The target was 50S ribosomal protein L29 from Karimacvirus.

Target sequence: MNPEEEIRFYENLKRDLPGKERELSQLERSMRGKSGDELKKIRNKATILAMEIGGMKNTMKAIRHKRGLK

Starting binder sequence: MFERALELFESYVEKVKDPLKKKAYEENIEFFKGVVKEVKEAEEKGELKSFEDYLNFALKLFKKHGLGDFDDETVKIIVALAKIMSEEENKLQ

Structure prediction before any mutation:
């Protein structure tokens, strides 16, 4: 990936991250009062999203380091 | 403990269509696989007993294998959810 494409990808991740974090917070709140299969489905979504968020942050840090970004 | 969580994430990434996003997420999968393997090895040696043991070990692994640090709060959420998921799998046995 050329530097311009990689920096643009970094900016796209940075733009998308706050929305993903809000979604995770919403899922965490929606677990309250749930049980059984409904709770399991929400927890599965939350797990996937938490792993996605963690990966996005790690990728962003890797790009910042590689490209000398702040 | 983390095997089921990794399976769910792998299935999610299979459905990702953006080629750049997909490639980055696949790299994260390889990192997560490394974490799962090391945790399993420590479990087999009897080194992990409490939730705090798992959390502290995972935090060290995320720092060791990531280019930077995974956010500690995000790691805590991942570990907590993975532990609940593992406990549910054990109840079904």
């Amino acid at each position: 990936m050329n530097p311009e494409e990689e920096i643009r990808f970094y900016e796209n991740l940075k733009r998308d991250l706050p929305g993903k974090e809000r979604e995770l917070s919403q899922l965490e709140r929606s677990m309250r009062g749930k049980s059984g299969d409904e709770l399991k489905k929400i927890r599965n979504k939350a797990t996937i999203l938490a792993m996605e968020i963690g990966g996005m942050k790690n990728t962003m840090k890797a790009i910042r380091h590689k490209r000398g970004l702040k | 403990m983390f095997e089921r969580a990794l399976e769910l994430f792998e299935s999610y990434v299979e459905k990702v269509k953006d080629p750049l996003k997909k490639k980055a997420y696949e790299e994260n999968i390889e990192f997560f696989k490394g974490v799962v393997k090391e945790v399993k090895e420590a479990e087999e040696k009897g080194e992990l007993k409490s939730f705090e043991d798992y959390l502290n070990f995972a935090l060290k692994l995320f720092k060791k294998h990531g280019l930077g640090d995974f956010d500690d709060e995000t790691v805590k959420i991942i570990v907590a959810l993975a532990k609940i998921m593992s406990e549910e799998e054990n109840k079904l046995q």

Nothing was tested at the bench: all structures and effects on binding came from computation.

Leu20Asp, in binder helix 2, was predicted to weaken binding greatly. Leucine had rested against target Met1 and Phe9, whereas aspartate found no steady partner. The binder shifted, and its Asn28 lost a hydrogen bond to the backbone of target Gly55. This version of the interface may have needed the hydrophobic contact to hold its position.

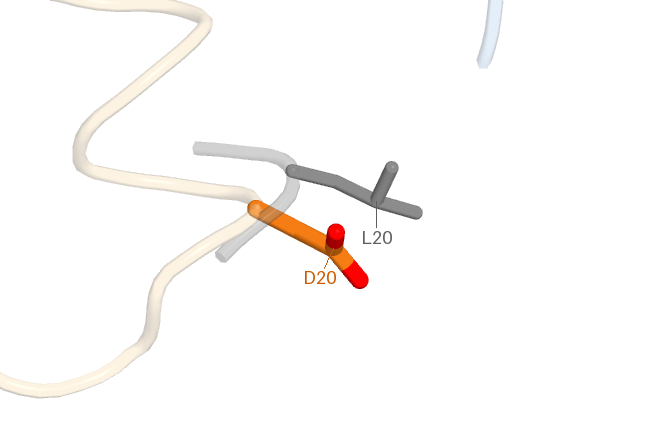
Leu20Asp, with the old binder overlaid on the new pose and no target residue near enough to draw; close-ups show old side chains in gray, new ones in orange and target residues in blue. Dashes in these pictures mark polar contacts in a single prediction; a bond that most other predictions lack is treated as absent in the text.

Modeling suggested that, upon Ile78Met, the binder lost much of its affinity. Isoleucine in helix 4 had packed against target Ala50 and Met51, and the mutant could not be placed reliably. A compact, branched side chain probably fitted there better than a long, flexible one.

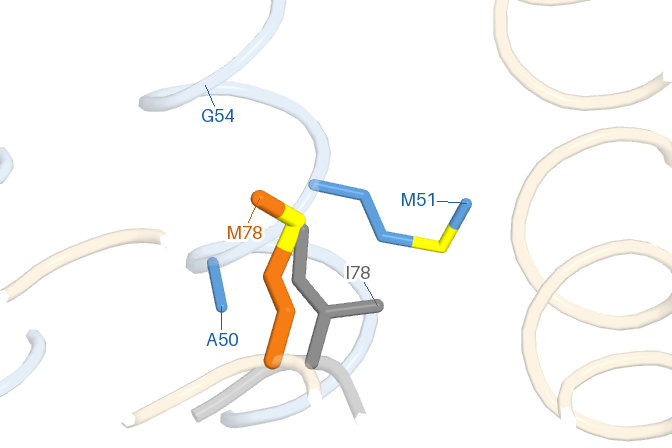
Ile78Met beside target Ala50, Met51 and Gly54.

In the Tyr25Asn/Glu88Leu mutant, the predicted interaction was far weaker. Binder Tyr25 had hydrogen-bonded to target Glu52 and packed against it and Met56, while Glu88, in helix 4, had formed a salt bridge with target Arg43. No dependable binding mode emerged, and neither mutation could be singled out.

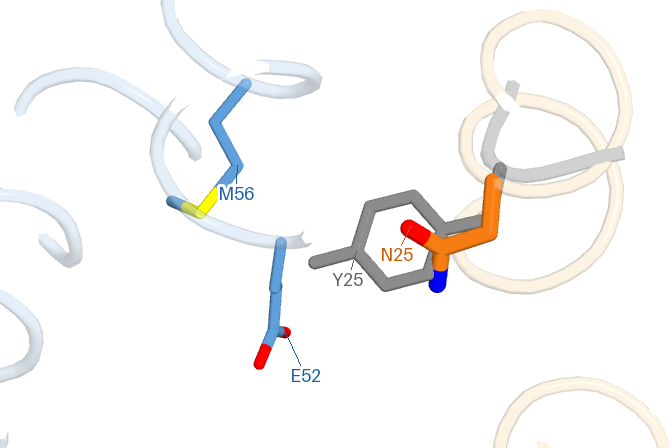
Tyr25Asn overlaid on the earlier design's pose, near target Glu52 and Met56.

Carrying Tyr25Phe, the binder was expected to attach less firmly. The ring, on helix 2, still lay against target Glu52 and Met56 and also touched Gly55, but the hydrogen bond to Glu52 was gone. Tyrosine's hydroxyl therefore seemed to add something that packing could not replace.

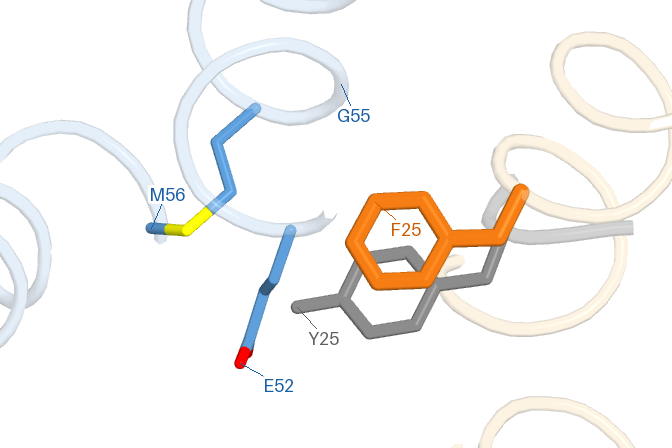
Tyr25Phe with target Glu52, Gly55 and Met56.

Leu8Arg, in binder helix 1, left predicted binding about as it was. Arginine packed against target Asn44 and Ile48 just as leucine had, presumably through the hydrocarbon part of its side chain. The starting design remained the current lead.

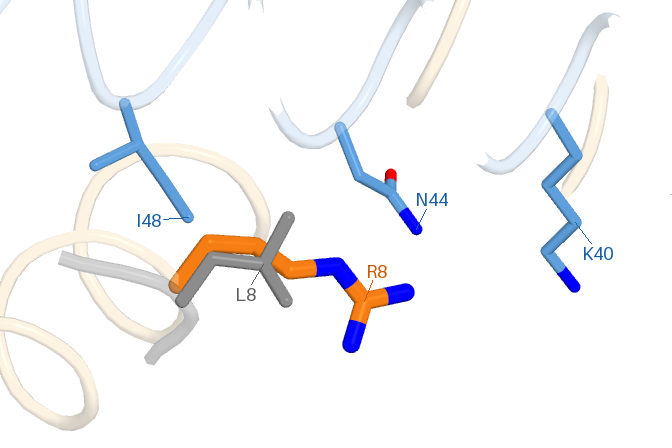
Leu8Arg near target Lys40, Asn44 and Ile48.

Upon Tyr25Leu, the modeled binder lost a great deal of affinity. Leucine only grazed target Glu52, keeping neither the hydrogen bond nor the Met56 contact. A new backbone hydrogen bond from binder Leu67 to target Asn58 did not compensate. Together with the milder phenylalanine result, this suggested that both ring and hydroxyl mattered.

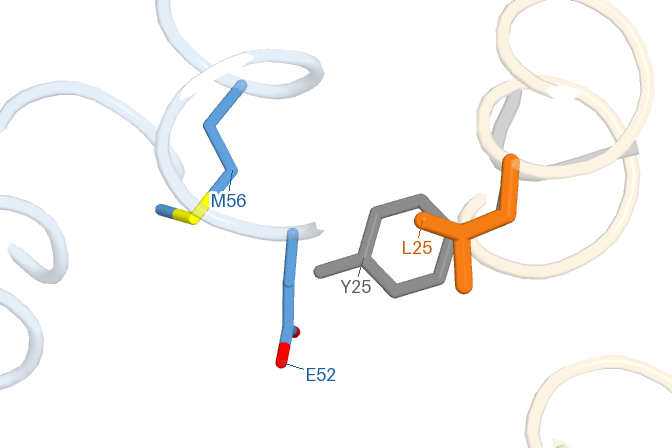
Tyr25Leu with target Glu52 and Met56.

In the Asn28Lys mutant, the computed interaction was severely weakened. Asparagine, on binder helix 2, had sat against target Gly55 and hydrogen-bonded to its backbone. The mutant's placement was uncertain, but lysine may have been too long for such a close approach.

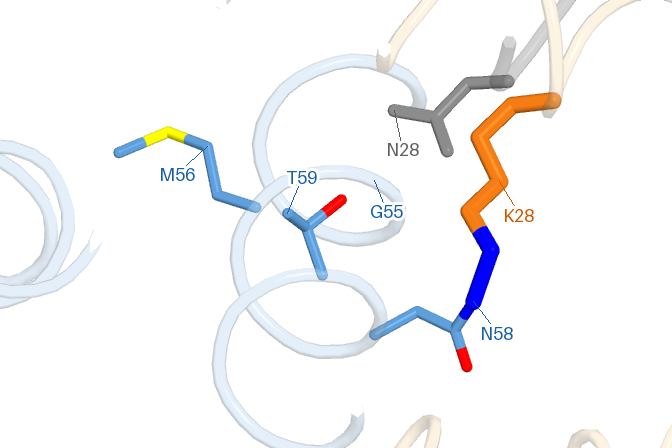
Asn28Lys among target Gly55, Met56, Asn58 and Thr59.

With Phe9Ala and Leu20Phe, the binder was expected to hold on much less firmly. Binder Phe9, in helix 1, had covered target Met51 and Glu52, and Leu20 had met target Met1 and Phe9. One mutation removed a ring and the other added bulk; with no trustworthy complex, either could have been responsible.

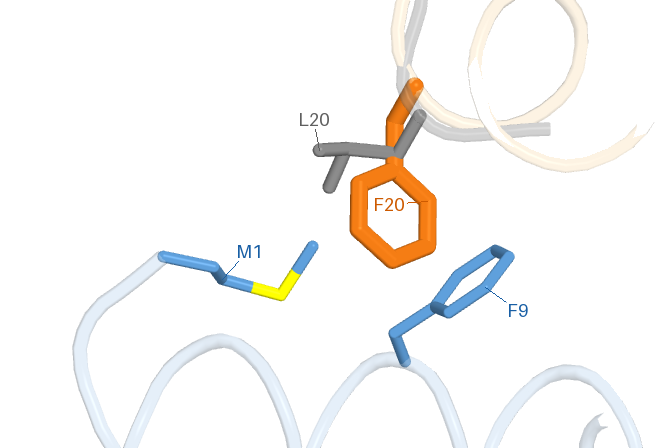
Leu20Phe overlaid on the earlier design's pose, beside target Met1 and Phe9.

Ala5Arg and Phe9Leu, both in binder helix 1, sharply weakened predicted binding. Ala5 had only brushed target Thr47 and Met51, next to the Phe9 ring on Met51 and Glu52. The mutant had no reliable placement. Crowding by arginine and loss of the ring were both plausible causes.

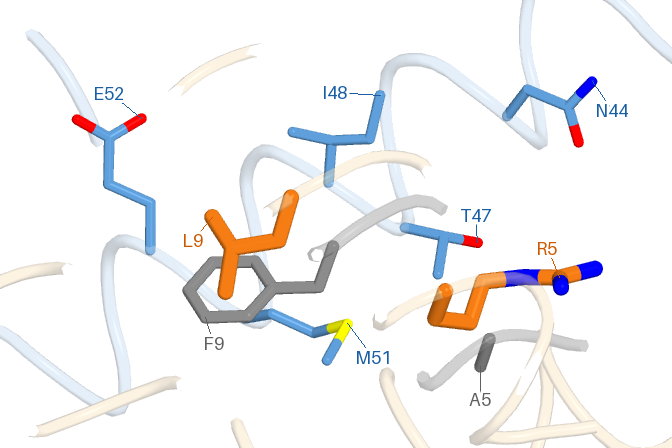
Phe9Leu and Ala5Arg with target Asn44, Thr47, Ile48, Met51 and Glu52.

Modeling indicated that Ala24Thr cost the binder affinity. Threonine, on helix 2, kept alanine's contact with target Phe9 and added Thr59, but binder Asn28 lost its hydrogen bond to target Gly55. The extra bulk may have disturbed the fit one helical turn away.

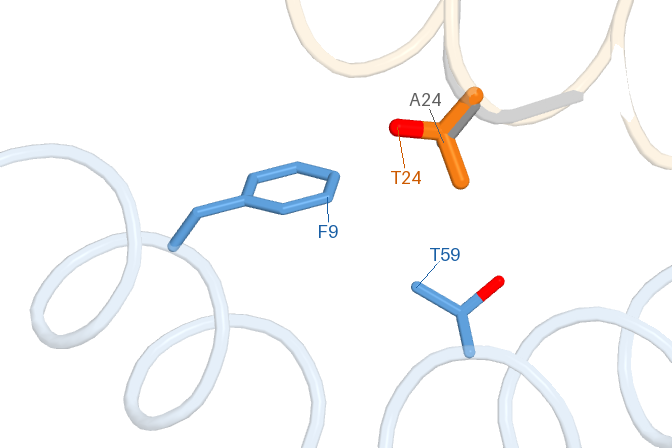
Ala24Thr with target Phe9 and Thr59.

In the Ala24Arg/Phe70Leu mutant, the interaction was predicted to be much weaker. Binder Ala24 had touched target Phe9, and Phe70, in a loop, had lain across target Gly54, Gly55 and Asn58, where glycines leave room for a flat ring. The resulting complex was too uncertain to interpret, and the mutations' effects could not be separated.

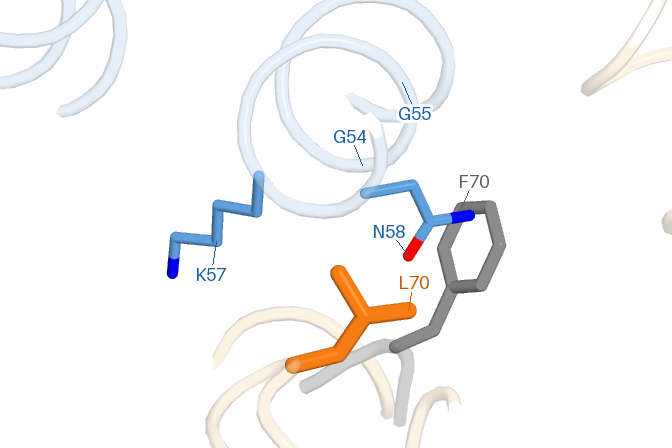
Phe70Leu over target Gly54, Gly55, Lys57 and Asn58.

Carrying Asp69Gly, the binder was expected to attach more firmly. Aspartate, in the same loop, had scarcely reached target Lys61. Glycine instead made a backbone hydrogen bond to target Asn58, and binder Gly68 gained one to Lys61. Glycine's conformational freedom probably let the loop settle against the target. This mutant became the current lead.

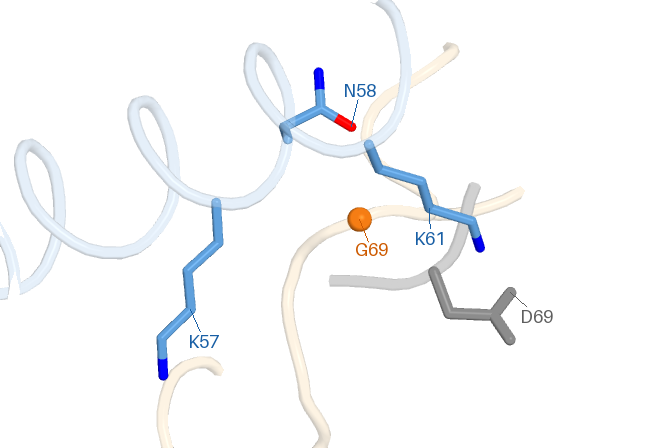
Asp69Gly near target Lys57, Asn58 and Lys61.

Leu8Glu and Asp71Ser, added to that lead, greatly weakened computed binding. Binder Leu8 had packed against target Asn44 and Ile48, and loop residue Asp71 had formed a salt bridge with target Lys57. No convincing arrangement was found. An acid beside Ile48, the missing charge opposite Lys57, or both might have been the cause.

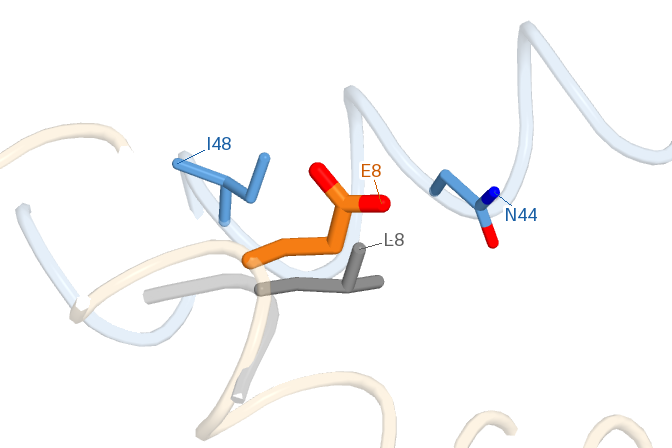
Leu8Glu overlaid on the earlier design's pose, with target Asn44 and Ile48.

Modeling suggested that, upon Phe9Trp and Ile77Lys, the binder gained affinity. Tryptophan kept the contacts with target Met51 and Glu52 and extended to Ile48. In helix 4, lysine traded isoleucine's packing on target Leu24 for packing and a salt bridge with target Glu28.

Elsewhere, binder Lys21 gained a contact with target Phe9 and a salt bridge with Asp16. Binder Asn28 gave up packing on target Gly55 but hydrogen-bonded to Asn58, and binder Thr74 lost its hydrogen bond to target Lys57. The broader ring and the new charge pair could each have helped, and both mutations were carried into the current lead.

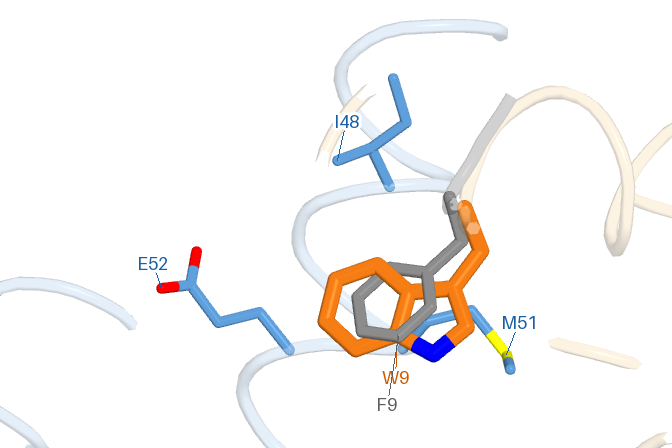
Phe9Trp against target Ile48, Met51 and Glu52.

In the Leu20Asp/Glu44Asp mutant, the predicted interaction was roughly preserved. This time aspartate stayed against target Met1 and Phe9, although binder Trp9 lost touch with target Ile48. Binder position 44, in helix 2, had no steady partner before or after. The contacts did not settle why Leu20Asp was now tolerated; the lead's added interactions may have steadied it. Neither mutation was kept.

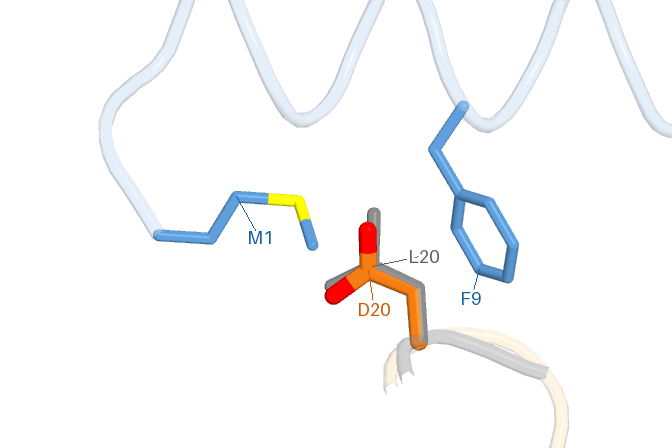
Leu20Asp with target Met1 and Phe9.

With Ala24Lys, the binder was expected to attach less firmly. Like threonine, lysine touched target Phe9 and Thr59. Binder Asp71 gained packing on target Lys57, but binder Lys21 lost its salt bridge with target Asp16. Again, a larger residue here seemed to unsettle a neighbor.

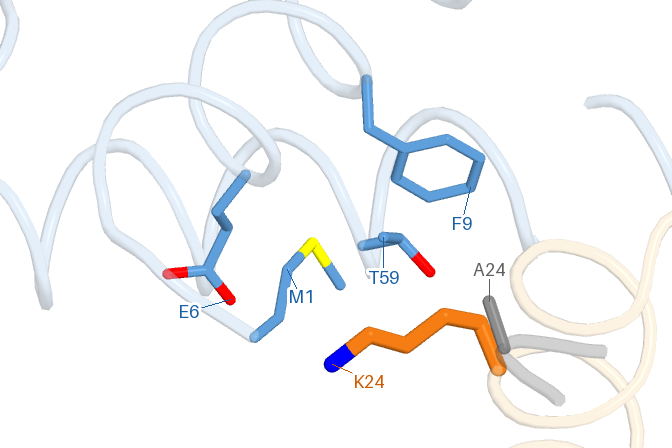
Ala24Lys among target Met1, Glu6, Phe9 and Thr59.

The best design carried Phe9Trp, Asp69Gly and Ile77Lys. It was predicted to bind far better than the starting design, with a confidently modeled interface.

Final binder sequence: MFERALELWESYVEKVKDPLKKKAYEENIEFFKGVVKEVKEAEEKGELKSFEDYLNFALKLFKKHGLGGFDDETVKKIVALAKIMSEEENKLQ

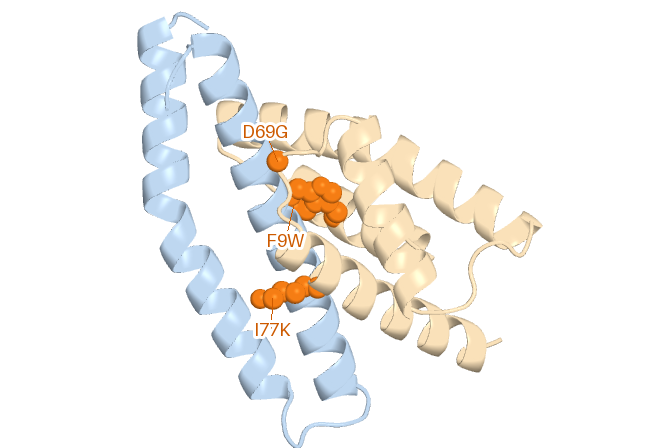
The final complex, with the target in pale blue, the binder in pale orange and side chains that differ from the start as orange spheres.

Overall, the predictions favored close packing along the target helix from Arg43 to Asn58. Binder Tyr25 supplied a ring and a hydroxyl for target Glu52, Asn28 a short polar side chain for the Gly55 backbone, and Ile78 a branched hydrophobe for Ala50 and Met51. Glycine was preferred at binder position 69, in a loop whose backbone hydrogen-bonded to target Asn58. Tryptophan at binder position 9, over target Ile48, Met51 and Glu52, was favored jointly with lysine at 77, opposite target Glu28.

The best model also retained binder Tyr12, Phe32, Phe70, Leu81, Ile84 and Met85 for packing, and paired binder Lys21, Asp71 and Glu88 with target Asp16, Lys57 and Arg43, respectively, though none of these was tested alone. Binder position 8 accepted leucine or arginine, and leucine was the safer choice at 20. The predictions argued against enlarging binder Ala24, lengthening Asn28, putting methionine at 78, or stripping Tyr25 of its hydroxyl or ring.